# Redesigning a minibinder against the thioesterase YbgC

The target was YbgC, an acyl-CoA thioester hydrolase from Planctomycetota, or possibly one domain of it.

Target sequence: MITKYEMHIRVRYQETDAQARVHHANYITYFEVVRTEMLRELGFSYREMEESGLFLVVAEAECKYKAPAVFDDLLCVSVETTRAKGVRIENRYEVRRDDEIIATGRTLLACVDKAGKPRPIPKRLCPPE

Starting 68-residue minibinder: GPTVYELRLFLQFEGDNVYLDVRVRFDDGEEESVRVPLEPDPNGRFFHARLRDDDFDLDFDVRDFLRN

Folding the sequences together gives this model.
């Protein structure tokens, strides 16, 4: 079962602010992109999960900004699932440019139904015991 | 102005109300916080709010952050 994933993201102009630096909110988007791709590698479509009536919502998110990134940087964005049990998934993230740490992060996801009631995460997202 | 060093977001349920608590720490050591009320999205998402707060230099749609 995949618990780690990484991908490269090329910084685009629309992700930068007036000082040509990646706006801090875009790192939360980079975390979403990389975790969505990890789910895809597990054989999950998030769209299919939603069609079955289950949704992942971000209950908590943290991002620490270590260095700026600029247009055309090639960022390596990684995710590791550190806990997936019950109704919650905890992921940790790292954003690097080559060997330099640009940002680190954490998300806590909760599985809910359409009414927002907590539901067990799908079995495929839980690592075997 | 000062640069955001750390961003923390928390989804909080208090009775029937749902909030997004935002805490920002800047590189000069200042911290700020704001509480954004969330309302159900009539188009089928659970929550809808805009977080556009020039004091925190935040400008993103929390619906995209709280992805269903």
């Amino acid at each position: 079962m995949i618990t780690k994933y990484e991908m490269h993201i090329r910084v685009r102009y629309q992700e930068t602010d007036a000082q040509a630096r990646v706006h801090h909110a875009n790192y939360i988007t980079y975390f979403e992109v990389v975790r969505t791709e990890m789910l895809r590698e597990l054989g999950f479509s998030y769209r299919e999960m939603e069609e079955s009536g289950l949704f992942l919502v971000v209950a908590e998110a943290e991002c620490k900004y270590k260095a700026p990134a600029v247009f055309d940087d090639l960022l390596c964005v990684s995710v590791e699932t550190t806990r997936a049990k019950g109704v919650r998934i905890e992921n940790r993230y790292e954003v690097r440019r080559d060997d330099e740490i640009i940002a680190t992060g954490r998300t806590l996801l909760a599985c809910v139904d359409k009414a927002g009631k907590p539901r067990p995460i799908p079995k495929r997202l839980c690592p075997p015991e | 102005g000062p640069t955001v060093y750390e961003l923390r977001l928390f989804l909080q349920f208090e009775g029937d109300n749902v909030y997004l608590d935002v805490r920002v720490r800047f590189d000069d050591g200042e911290e700020e916080s704001v509480r954004v009320p969330l309302e159900p999205d009539p188009n089928g998402r659970f929550f809808h709010a805009r977080l556009r707060d020039d004091d925190f230099d935040l400008d993103f749609d929390v619906r995209d952050f709280l992805r269903n």

The site comprised a target strand from Phe55 to Tyr65, a helical face from His24 to Arg35, and nearby loops. The binder's first strand paired with that target strand through backbone hydrogen bonds, with the binder's helix alongside. All structures and binding effects here were computed, not measured, and may be mistaken.

## Round 1

With phenylalanine in place of Glu6 and tyrosine in place of Arg8, predicted binding came out weaker than for the starting design. These binder strand residues had rested on the target's Lys64 and Glu62, respectively. Aromatic rings may suit that charged surface poorly, but the variant had no reliable pose to confirm this, and it was dropped.

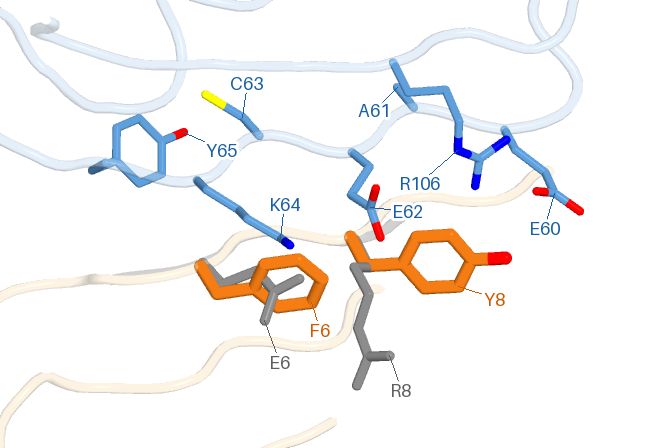
Phe6 and Tyr8 near the target's Glu62 and Lys64, with old side chains gray, new ones orange and target residues blue. The close-ups each come from a single predicted structure, whose polar contacts are dashed; a bond that most other predictions lack is treated as absent in the text.

## Round 2

A variant with methionine in place of Glu6, leucine in place of Phe46, phenylalanine in place of Leu66 and glutamine in place of Asn68 was expected to bind about as well as the starting design. Met6 removed a like-charge pairing with the target's Glu62, Leu46 traded target Phe55 for Val57, Phe66 met target Val58, and Gln68 hydrogen-bonded to target Thr36. Binder Leu58, however, left target His24. The starting design stayed.

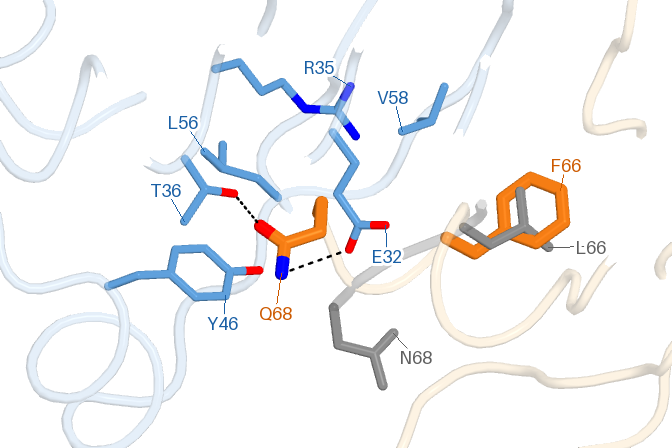
Gln68 and Phe66 near the target's Glu32, Thr36 and Val58, with the old binder superimposed.

## Round 3

Here lysine in place of both Tyr5 and Phe10 raised predicted binding, giving a new best design so far. Both strand positions kept their contacts: a backbone hydrogen bond from 5 to the target's Tyr65, and packing of 10 against target Glu60. A positive side chain plausibly suited that glutamate better than a ring did, though neither replacement was tested alone.

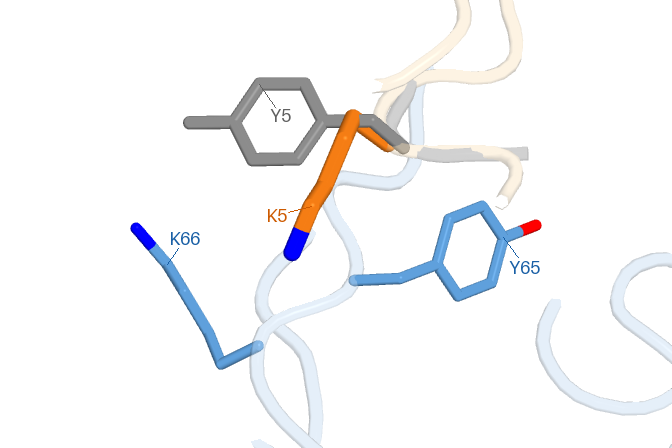
Lys5 beside the target's Tyr65 and Lys66.

## Round 4

With arginine in place of Lys5, tryptophan in place of both Arg45 and Arg63, and isoleucine in place of Leu66, modelled binding about equalled the best design so far. In a binder loop, Trp45 gave up a salt bridge to the target's Glu50 and spread over target Val57, Val112 and Lys114 to Gly116, perhaps an even trade. Ile66 gained a backbone bond to target Val58, Arg5 kept the strand pairing, and Trp63 found no partner. None was kept.

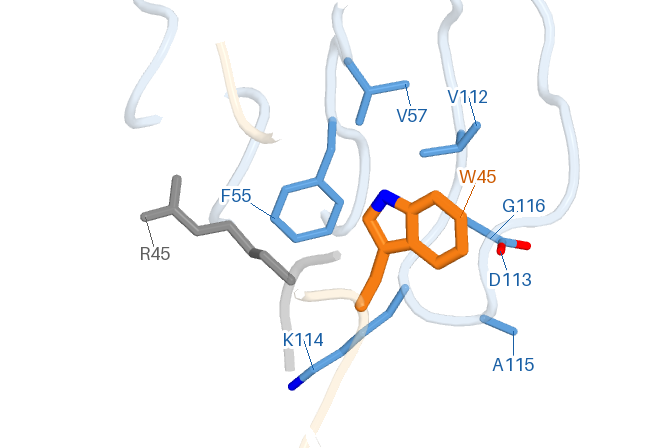
Trp45 near the target's Val57, Val112 and Lys114 to Gly116.

## Round 5

The variant with glutamate in place of Asp57 and leucine in place of Arg63 was predicted to match the best design so far, and was set aside. Neither helix position touched the target steadily before or after, which probably explains the indifference.

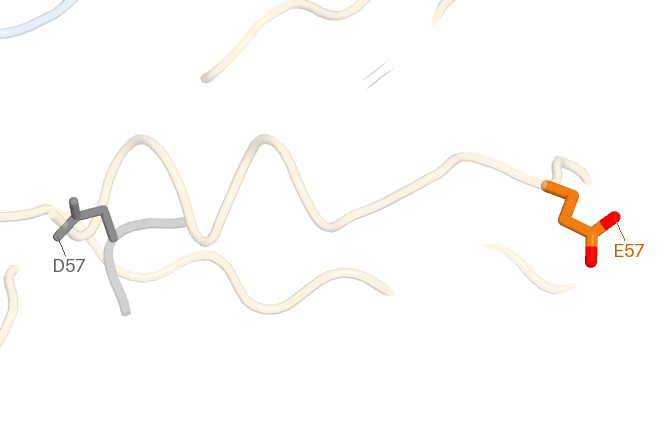
Glu57, with the old binder superimposed and no target residue close enough to draw.

## Round 6

Tyrosine in place of Phe47 and isoleucine in place of Leu66 kept computed binding steady. Loop position 47 stayed clear of the target, while Ile66 only grazed the target's Val57 and Val58. These conservative replacements offered little new surface, and neither was retained.

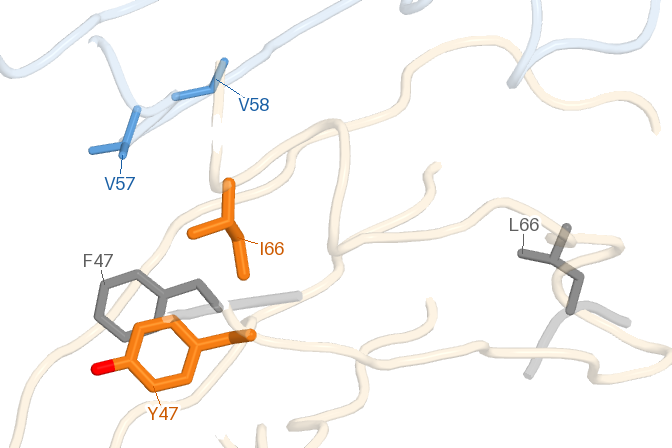
Ile66 and Tyr47, with the target's Val57 and Val58 and the old binder superimposed.

## Round 7

With tyrosine in place of Phe46 and asparagine in place of Leu66, predicted binding again came out about level, so the best design so far stood. Tyr46 made no lasting contact and Asn66 merely brushed the target's Lys114, although the binder shifted and its helix met target Ala25 and Val57. Position 66 seemed to tolerate polar and hydrophobic side chains alike.

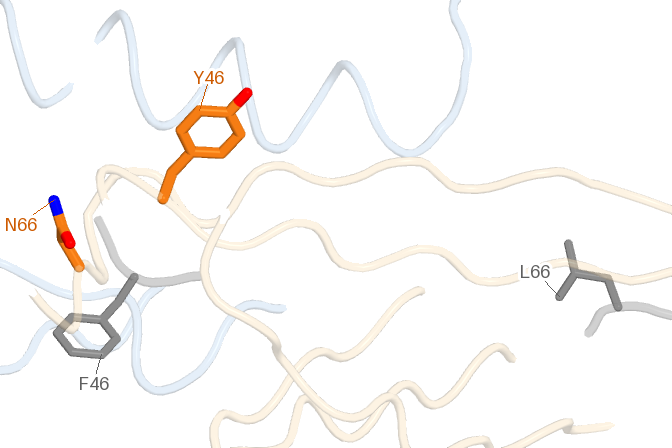
Asn66 and Tyr46, with the old binder superimposed and no target residue within drawing range.

## Round 8

A variant with glutamine in place of Leu7 and tyrosine in place of Arg52 was expected to bind less tightly than the best design so far, and was discarded. Leu7 had packed against the target's Ile28 and Tyr65. Gln7 kept the strand pairing and hydrogen-bonded to Tyr65, but lost Ile28 as the pose moved. Since position 52 made no steady contact, a polar amide in this hydrophobic spot was the likelier cause.

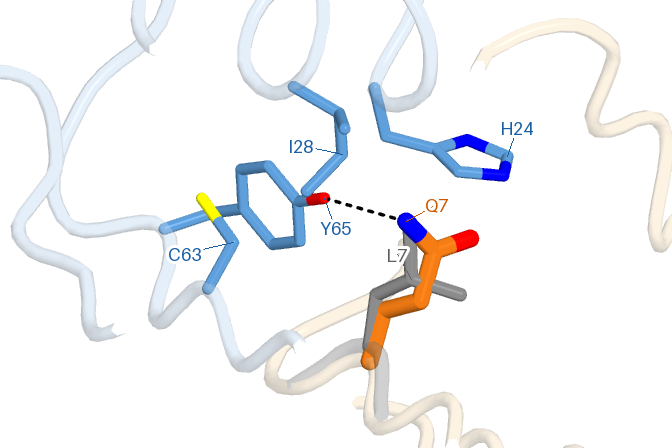
Gln7 among the target's Ile28, Cys63 and Tyr65.

## Round 9

Here arginine in place of Thr3 and lysine in place of Phe60 raised predicted binding, and both were carried forward. Neither old residue had held a steady contact. In a shifted pose, Arg3 formed a salt bridge with Asp17 in a target loop, despite the like charge of target Arg21 nearby. Lys60 only skimmed target His23 and Ala25, so the bridge was the more evident explanation, though unproven.

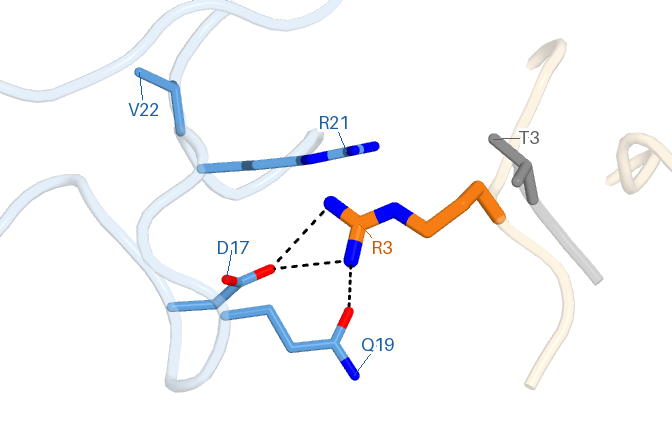
Arg3 near the target's Asp17, Gln19 and Arg21.

## Round 10

With threonine in place of Val4 and isoleucine in place of Phe65, modelled binding came out weaker than for the best design so far. Thr4 still lay against the target's His24 and Tyr65, but brought a hydroxyl to that aromatic patch. On the binder helix, Phe65 had covered target Val58 and Ala61, whereas the smaller Ile65 met Ile28 instead, and the pose changed. Either replacement could have loosened the fit, and both were dropped.

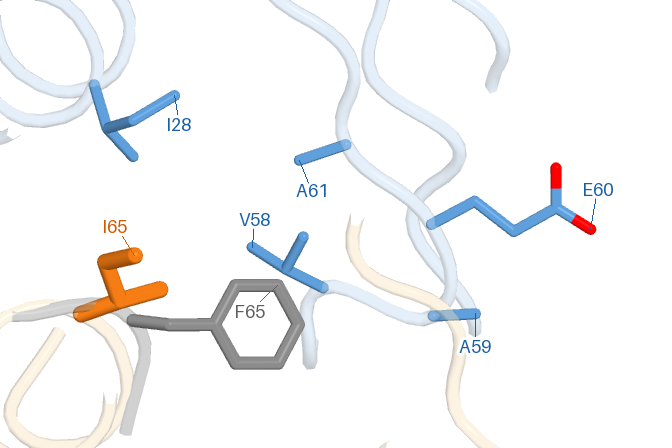
Ile65 near the target's Ile28, Val58 and Ala61.

## Round 11

The variant with threonine in place of Lys5 and phenylalanine in place of Leu7 was predicted to bind less tightly, and was not kept. Both backbone pairings survived, and Phe7 added the target's His24 and Ile28 to its Tyr65 contact, so the contacts did not explain the decline. The ring may have crowded the site, or the positive charge at 5 may have mattered.

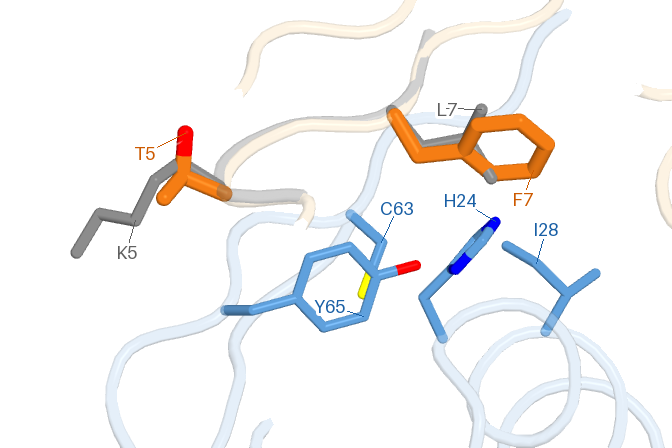
Phe7 and Thr5, with the target's His24, Ile28 and Tyr65.

## Round 12

Aspartate in place of Glu6 and glutamate in place of Leu11 lowered computed binding, leaving the best design so far unchanged. Asp6 gained a salt bridge to the target's Lys64, and the binder shifted. Glu11 kept its backbone bond and packing with target Ala59, but set a charge against a nonpolar residue, which may have cost more than the bridge returned.

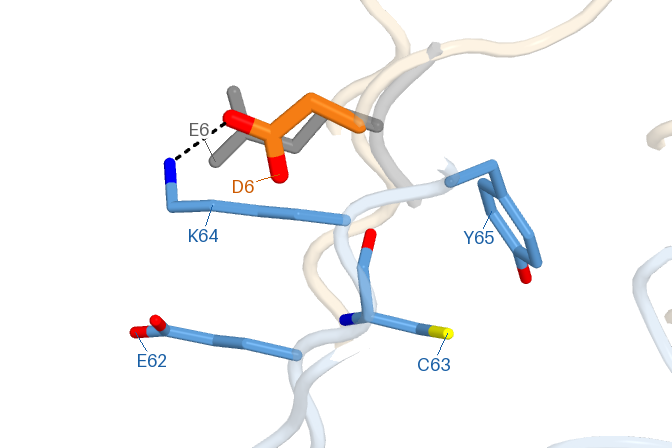
Asp6 beside the target's Glu62 and Lys64.

## Round 13

With glutamate in place of Lys5, lysine in place of Arg45, proline in place of Asp64 and glutamine in place of Asn68, predicted binding came out weaker, and all four were dropped. Glu5 reversed a charge while keeping its backbone bond. Position 45 lost its salt bridge to the target's Glu50, position 68 left target Glu32, and binder Arg3 lost target Asp17. Proline may also have distorted the binder helix, so no single cause stood out.

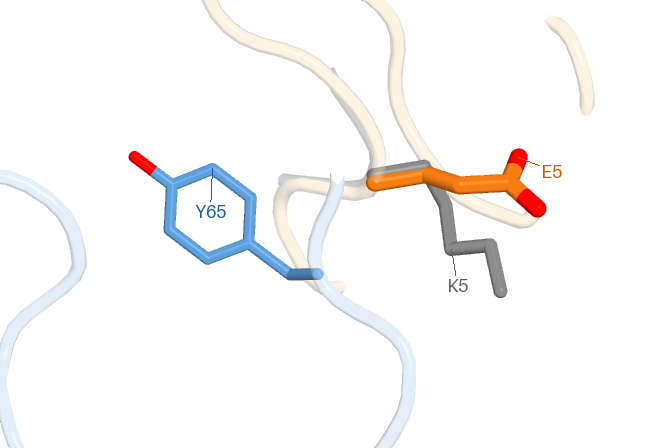
Glu5 next to the target's Tyr65.

## Round 14

A variant with lysine in place of Arg3, threonine in place of Leu11, alanine in place of Asn43 and proline in place of Lys60 was expected to bind far less tightly, and was rejected. In an altered pose, Lys3 lost the bridge to the target's Asp17 yet stayed near positive Arg21. Thr11 hydrogen-bonded to the backbone of target Val58 but no longer packed on Ala59. Ala43 and Pro60 had no steady partners, and the proline may have strained the helix. These costs could have compounded.

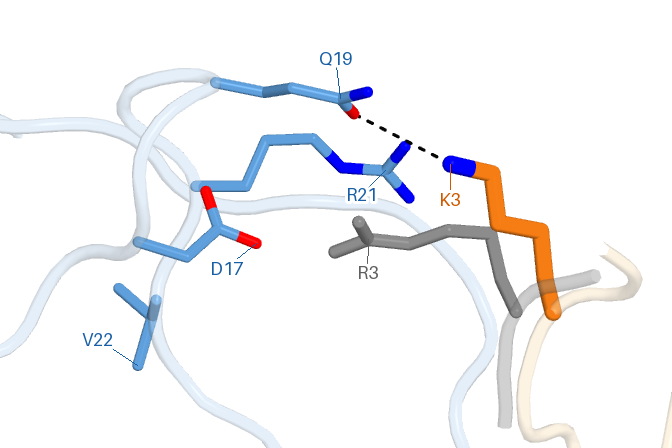
Lys3 near the target's Asp17 and Arg21.

## Round 15

Here alanine in place of Asp64 and glutamine in place of Asn68 raised predicted binding, making this the best design so far. Asp64 had hardly touched the target's Ala25, whereas Ala64 nestled against Ala25 and Ile28, a nonpolar patch likely to prefer a methyl to a charge. The longer Gln68 kept target Glu32, reached Val58 and hydrogen-bonded to Arg35. Binder Phe65 also gained target Ala59 and Glu60. Gln68 had appeared twice before without improvement, so any benefit probably depended on its neighbours.

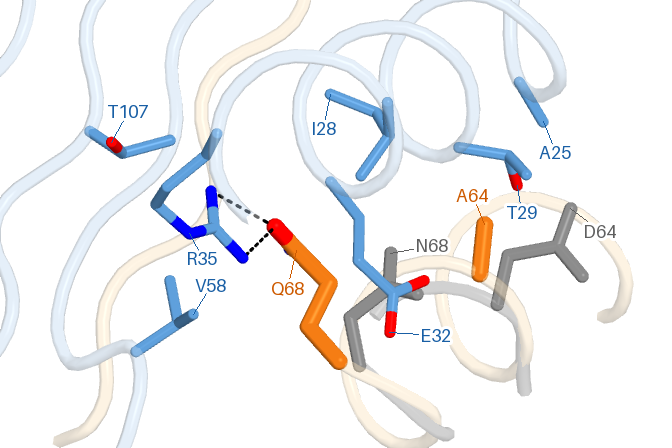
Gln68 and Ala64 near the target's Ala25, Ile28, Glu32 and Arg35.

## Round 16

With arginine in place of Pro40, serine in place of Asn43, lysine in place of Arg45 and asparagine in place of Phe56, modelled binding came out stronger than for the best design so far, and all four loop replacements were kept. Lys45 exchanged the bridge to the target's Glu50 for packing on target Phe55. Arg40 and Ser43 lightly touched the target's Lys114 to Gly116 loop, and Asn56 made no steady contact. Binder Asp57 gained target His24, while binder Phe46 left target Val57. These mixed changes did not clearly explain the gain.

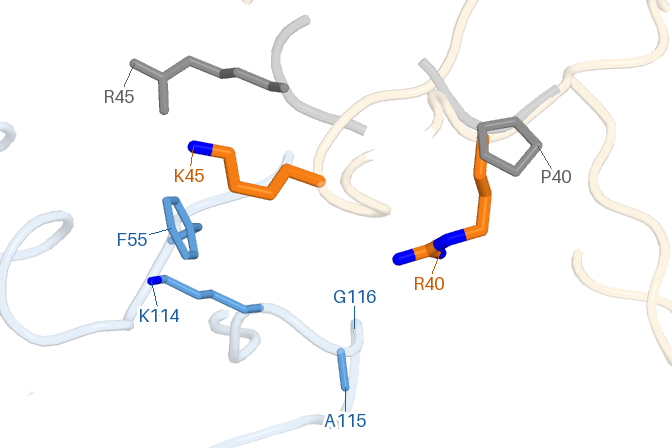
Lys45 and Arg40 near the target's Phe55, Ala115 and Gly116, with the old binder superimposed.

## The final design and the target's preferences

The best design overall combined rounds 3, 9, 15 and 16. It was predicted to bind far better than the start, with a confidently modelled interface.

Final sequence: GPRVKELRLKLQFEGDNVYLDVRVRFDDGEEESVRVPLERDPSGKFFHARLRDDDNDLDKDVRAFLRQ

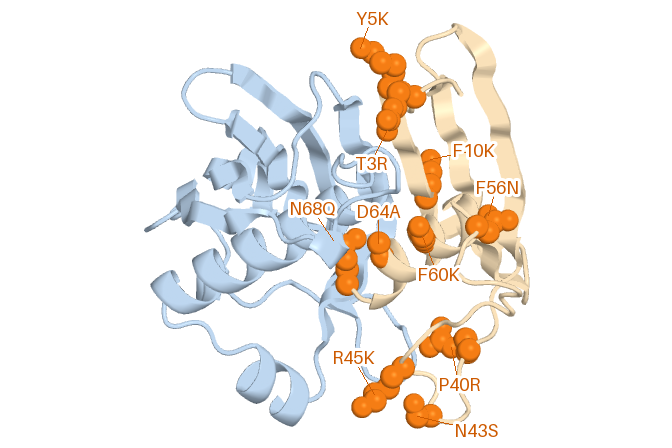
The final complex, with the target pale blue, the binder pale orange and side chains differing from the start as orange spheres.

The predictions favored a binder strand whose positions 5, 7, 9 and 11 paired with the target's Tyr65, Cys63, Ala61 and Ala59, with aliphatic side chains at 4, 7 and 11. They favored arginine at 3 for target Asp17, lysine at 10, which finally formed a salt bridge with target Glu60, and a positive residue at 5. Around the helix, they favored small Ala64 against target Ala25 and Ile28, aromatic Phe65 across the target strand, and Gln68 reaching target Arg35. Binder positions 46, 63 and 66 appeared permissive.

Because replacements always came in groups, the cautions are inferences. The predictions argued against polar residues at binder positions 4, 7 and 11, a ring at 7, paired aromatics at 6 and 8, a smaller side chain at 65, and proline within the helix.